# Shaping a minibinder against a rhodanese domain-containing protein

Our target is a rhodanese domain-containing protein from Mesangiospermae.

Target sequence: MAGIIKPEDVVTVDVNVAKDLLASGSRYLDVRTAEEYNNGHVDNAVSVPYMFMTQQGRVKNPDFLPQVSLVCKREERLVVGCNIGGRAMKACVDLLNDGYQQVTRMGGGYTAWAESRQETNK

Starting binder: DSAEEGERLMRAAYEIAELPEEEFIREVRRRFPRFFSDRVERILRRLHPHLHFEVMRQRGLRPQ

Folding the sequences together gives this model.
Amino acid sequence: MAGIIKPEDVVTVDVNVAKDLLASGSRYLDVRTAEEYNNGHVDNAVSVPYMFMTQQGRVKNPDFLPQVSLVCKREERLVVGCNIGGRAMKACVDLLNDGYQQVTRMGGGYTAWAESRQETNK
Amino acid sequence: DSAEEGERLMRAAYEIAELPEEEFIREVRRRFPRFFSDRVERILRRLHPHLHFEVMRQRGLRPQ
């Protein structure tokens, strides 16, 4: 029942390494809610929420893996991010246990990404 | 390939999430006829209430 992949097995990189991975062909998987995604996201990010926002708060997306399968192949290189990193950790574990081969978590999430872009906008 | 089409489909779903479920499904099928399958439809019908709720909330409208 528990997968063979544990959180400590997930490779985490900082924003600068994530930028390099994306520049070399990795795809960014944004697992934040639809509202968070619409408020601003990494350029060309693919959105598949790990959790949904409801009237009762956030609930897990029971179809996360089926939805990812529509937009990603299991052999692709993926960089996964949320706002800070907690949802991305859970998503990475689920993806790796479902046979995705090259899954990397972006530490600091979109918060760190957005901060790094402000440094270079001028 | 199918991952590229799936990505295009999901972006379109966000664009039209304000539509009621049946209209949403009809429009996605119209735009992506070769990619649209029973499996894709099932996934979209489960996804639509959540996308619709968040989009309508974000726009200051009451979800259906």

Every structure and outcome here comes from computation, and none from measurement.

## The binder's N-terminal end

We begin with A3V. In the binder's first helix, A3 rests against the target's K73. This mutant should bind more tightly than the start, and it becomes our working design. Valine reaches the target's V71 and C72 as well as K73, and that extra packing apparently outweighs the loss of a salt bridge from binder D1 to K73.

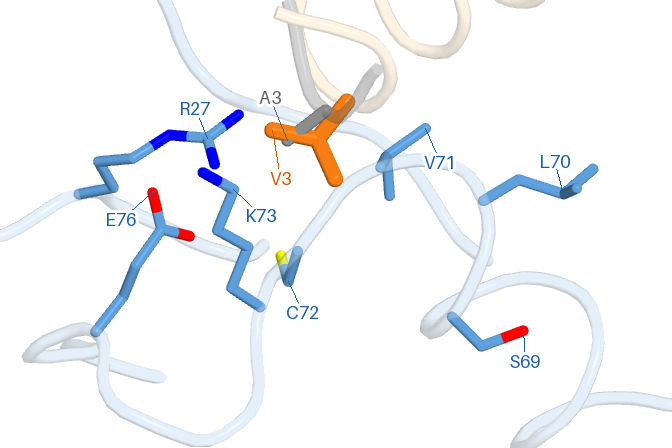
A3V beside target V71, C72 and K73, with the old side chain gray, the new one orange and target residues blue. Each close-up shows one of several predicted models, with close polar atoms joined by dashes; the description keeps to bonds found in a majority of the models.

## The surface around target A34 and F52

Now take E54K, in the third helix. E54 hydrogen-bonds to the target backbone at A34, E35 and M53 and leans on M53, but sits near the like charge of E35. Per the model, E54K probably impairs recognition severely, so we keep glutamate. No reliable bound structure emerges. Despite the nearby acid, a positive charge may be unwelcome against backbone groups that donate hydrogen bonds.

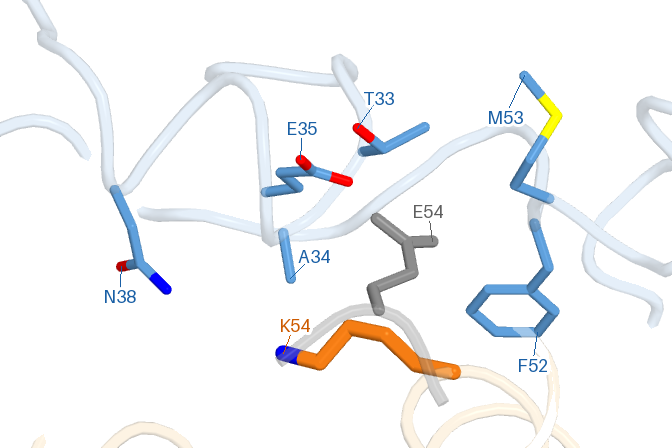
E54K near target A34, E35 and M53.

Y14F/H50S/Q58R involves both helices. Binder Y14 touches target A34, Y37 and S47 and hydrogen-bonds to S47; H50 meets target F52; and Q58 lies against target E35 while hydrogen-bonding to N39. In silico, the combination should lower affinity sharply, and we set it aside. The binder cannot be placed with confidence. Losing a hydroxyl, losing a ring or adding a charge could each be responsible.

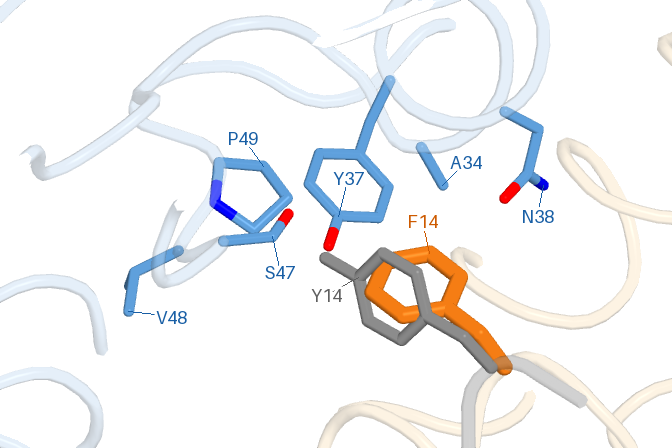
Y14F, laid onto the earlier design's pose, near target A34, Y37 and S47.

What about H50Y alone, replacing a histidine whose only target partner is F52? The model suggests that affinity ends up higher than before, and Y50 joins the working design. Tyrosine keeps F52 and adds target T54, V59 and P62, so the larger ring probably fills this site better. Elsewhere, binder E7, M10 and L47 gain contacts, while Y14 lets go of target Y37 and S47.

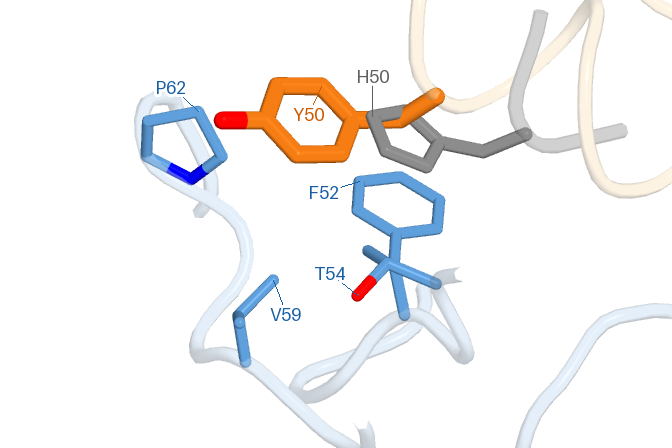
H50Y among target F52, T54, V59 and P62.

A12E/Y50H/V55A exchanges that tyrosine, along with two binder residues that have no consistent target partner. This mutant should bind far less tightly than the working design, which stands. Histidine again reaches only target F52, and E12 and A55 make no lasting contact. The lost tyrosine packing is the natural suspect, although the other mutations may contribute.

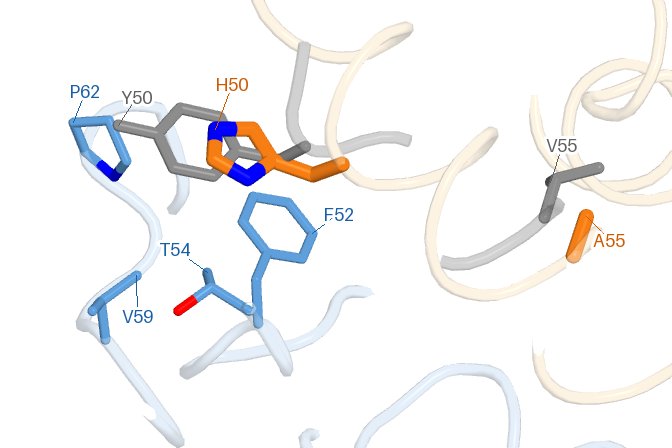
Y50H and V55A, with target F52, T54, V59 and P62.

## Along target M53, T54 and Q55

Consider Y14S/F53E/R57W. Binder Y14 now rests on target A34, F53 lies across target M53, T54 and Q55, and R57 forms a salt bridge with target E35. Per the model, recognition probably suffers greatly, so none of these is kept. Without a dependable structure, we can only infer that removing two aromatic rings and a charge pair gives up too much.

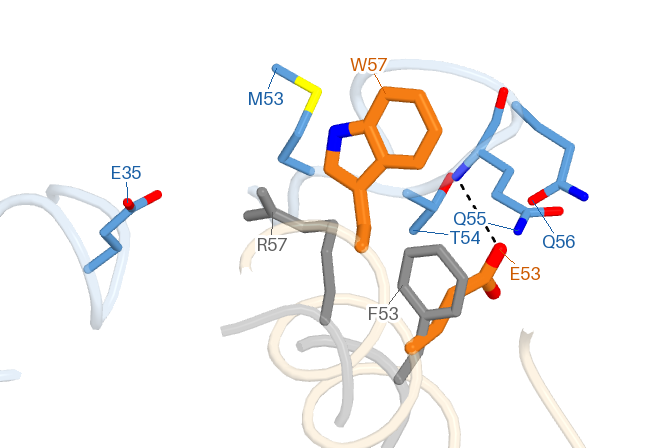
F53E and R57W near target E35, M53, T54 and Q55.

F53Y simply adds a hydroxyl to the ring covering target M53, T54 and Q55. In silico, it should make little difference to affinity, and the working design is unchanged. Tyrosine covers the same residues, which suggests that the ring does the work.

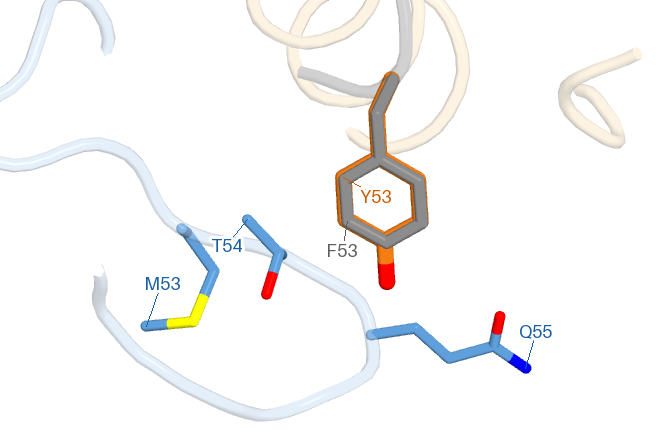
F53Y against target M53, T54 and Q55.

With F53A, a methyl group takes the place of that same side chain. The model suggests that this leaves affinity lower than before, so we do not adopt it. Alanine has no steady hold on the target, and binder Y50 also loses target T54 and V59. The ring at 53 may therefore both supply packing and support its neighbor.

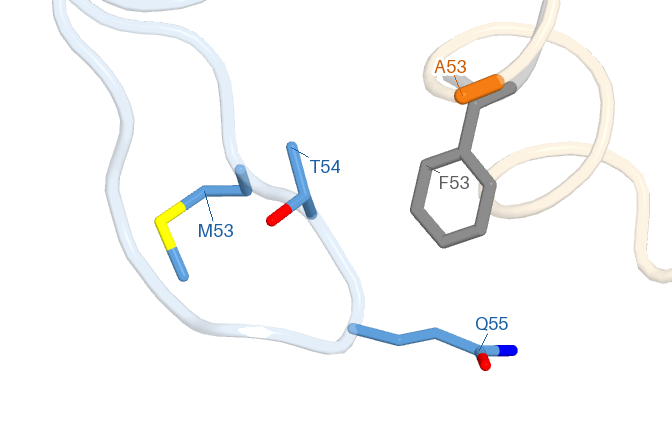
F53A beside target M53, T54 and Q55.

L47R/Y50E/F53I replaces both of those rings, together with binder L47, which touches target F52, D63 and Q67. We expect much weaker binding than for the working design, and we leave this mutant behind. The prediction settles on no convincing arrangement. Putting charges into a largely nonpolar cluster is plausibly costly, but we cannot single out one mutation.

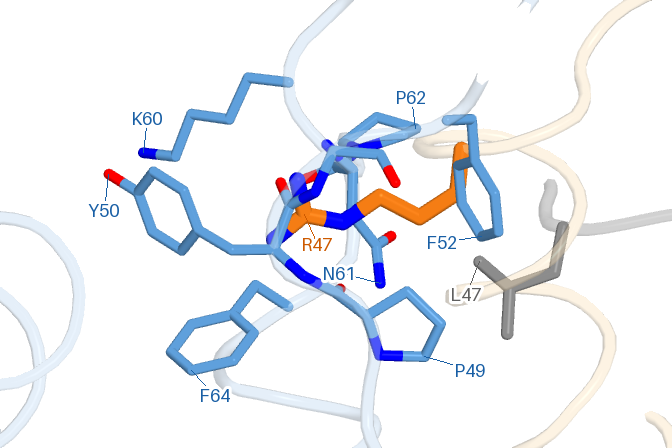
L47R, overlaid on the earlier design's pose, near target F52, N61 and P62.

In F53Y/V55A/R62I, the ring on target M53, T54 and Q55 changes alongside binder V55 and the loop residue R62, neither of which regularly meets the target. Per the model, this probably enhances recognition, and we carry all three forward. Y53 keeps the same partners, A55 and I62 acquire none, and binder Y14 gains a hydrogen bond to target Q67. Since F53Y alone was about neutral, the other mutations may help indirectly, but their contacts do not explain the gain.

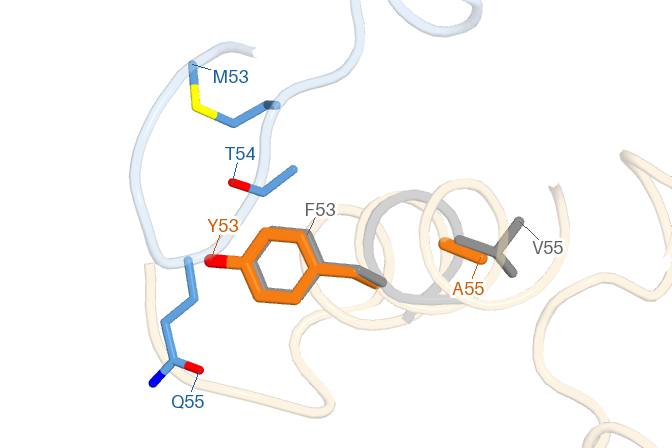
F53Y and V55A, with target M53, T54 and Q55.

## The target's P66 to K73 stretch and the M53 patch

We return to the first helix with V3W, where valine nestles against target V71, C72 and K73. In silico, this should lower affinity, so valine stays. Tryptophan keeps V71 and reaches target R27, but gives up C72 and K73. The site seems to suit a compact side chain, larger than alanine and smaller than an indole.

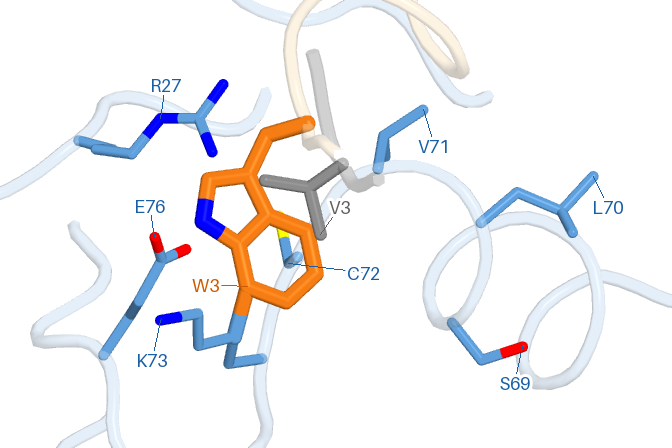
V3W near target R27, V71, C72 and K73.

R39L changes a third-helix arginine that hydrogen-bonds to target S69. The model suggests that affinity falls a long way, and we retain arginine. Leucine finds no stable partner, and the binder shifts on the target. The long polar side chain probably helps set the binder's position through a bond that leucine cannot make.

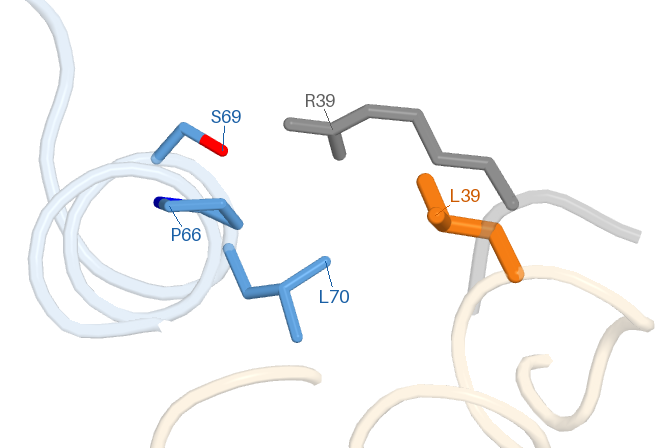
R39L beside target P66, S69 and L70.

V3A/Y50S/Y53F spans the interface, from the valine on target V71 to K73 across to the tyrosines on the patch around target F52 and T54. This mutant should bind far more weakly, and we pass over it. We have no trustworthy structure, but the single mutants offer a reading: the swap at 53 probably matters little, while small residues at 3 and 50 surrender useful packing.

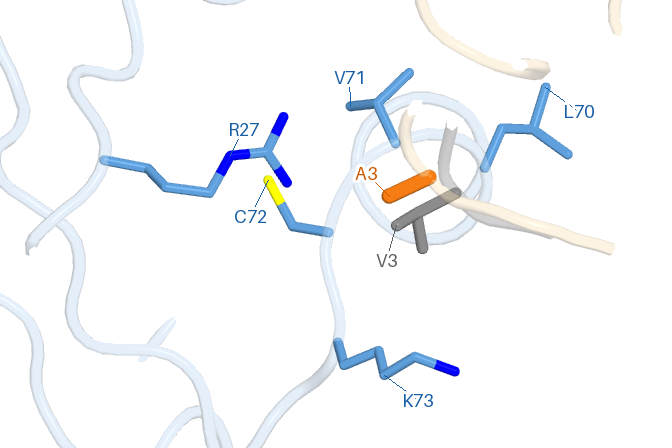
V3A near target V71, C72 and K73.

Y53S keeps a hydroxyl at the position that covers target M53, T54 and Q55. Per the model, it probably impairs recognition, so tyrosine remains. Serine loses all those contacts, as alanine did. Again, the broad face of a ring seems to be what counts.

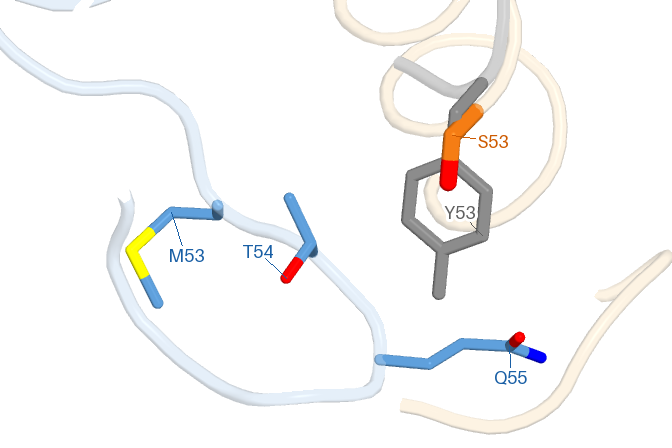
Y53S beside target M53, T54 and Q55.

## Around target Q67 and across to E35

Next is M10L, at a first-helix methionine that lies against target Q67. In silico, affinity should drop, and we keep methionine. Leucine touches both Q67 and target V71, while binder Y14 loses its hydrogen bond to Q67. A flexible, unbranched chain may fit better here, though the contacts alone do not settle it.

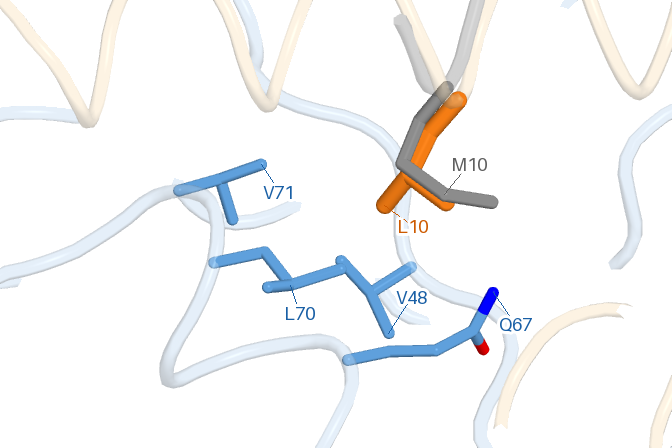
M10L near target Q67 and V71.

Now E54W. In the working design, this glutamate touches target F52 and hydrogen-bonds to the backbone of M53. The model suggests that affinity stays about where it was, so we continue with E54. Tryptophan rests on target A34 and E35 instead, and the bond from binder Y14 to target Q67 disappears. New packing may offset the lost interactions. This also suggests that lysine's trouble here went beyond losing glutamate's hydrogen bonds.

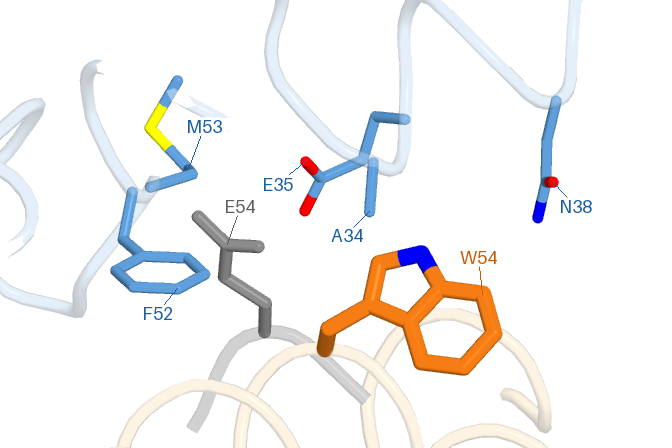
E54W among target A34, E35, F52 and M53.

E7P/L47S/Y50F alters the binder's salt bridge to target R27, its leucine on target F52, D63 and Q67, and its tyrosine on target F52, T54, V59 and P62. The mutant should bind much less tightly, and it is not retained. P7 touches target V46 and V71 in place of the salt bridge, binder S47 hydrogen-bonds to D63 and Q67, and F50 misses V59. Binder M10 gains target V71, but V3 and F35 lose packing. Proline may distort the first helix, though we cannot separate that from the other changes.

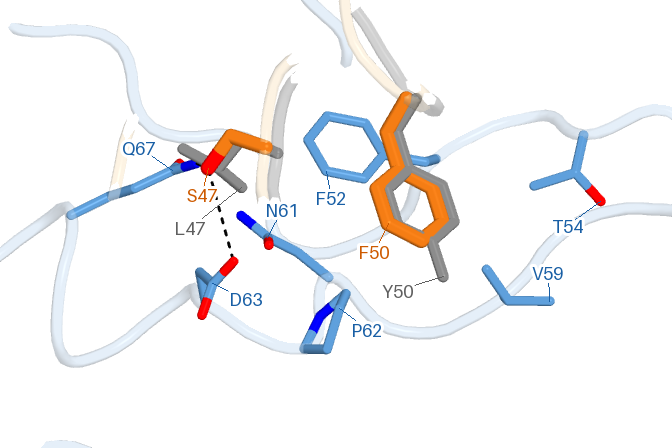
Y50F and L47S near target F52, V59, D63 and Q67.

G6F adds a ring to the first helix, where glycine only grazes target L70 and V71. Per the model, recognition is probably much poorer, so glycine stays. Phenylalanine contacts target V48, Q67, L70 and V71, and binder V40 picks up L70. However, binder V3 loses target C72, E7 loses its salt bridge to target R27, and M10 loses target Q67. The ring may act as a wedge, making its own contacts at its neighbors' expense.

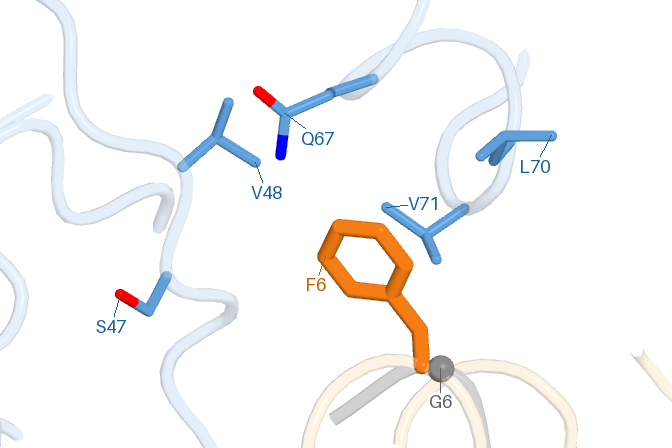
G6F, with the old binder laid onto the new pose, near target V48, Q67, L70 and V71.

## The interface as a whole

The best design overall carries A3V/H50Y/F53Y/V55A/R62I. It is predicted to bind far better than the start, with a confidently modelled interface.

Final binder: DSVEEGERLMRAAYEIAELPEEEFIREVRRRFPRFFSDRVERILRRLHPYLHYEAMRQRGLIPQ

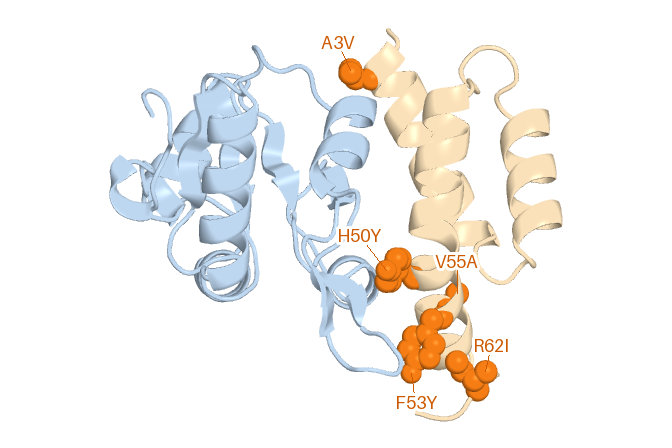
The final complex, with the target pale blue, the binder pale orange and side chains that differ from the start as orange spheres.

So what does this target want? On the binder's third helix, the predictions favor tyrosine at 50, reaching target F52, T54, V59 and P62, and either phenylalanine or tyrosine at 53, covering target M53 to Q55. They also favor arginine at 39 for its hydrogen bond to target S69. Binder F35, I43, L47 and L51 add nonpolar packing, and R46 pairs with target D63, although none of these is tested alone. Position 54 accepts glutamate or tryptophan.

On the first helix, the predictions favor compact valine at 3, glycine over phenylalanine at 6, and methionine over leucine at 10. In that arrangement, E7 pairs with target R27, and Y14 meets target A34, P49 and Q67.

They argue against bulky rings at binder positions 3 and 6, small side chains at 53, histidine in place of Y50, leucine at 39 and lysine at 54. Extra size seems to pay when a side chain keeps its existing partners while reaching new ones, as valine does at 3 and tyrosine does at 50.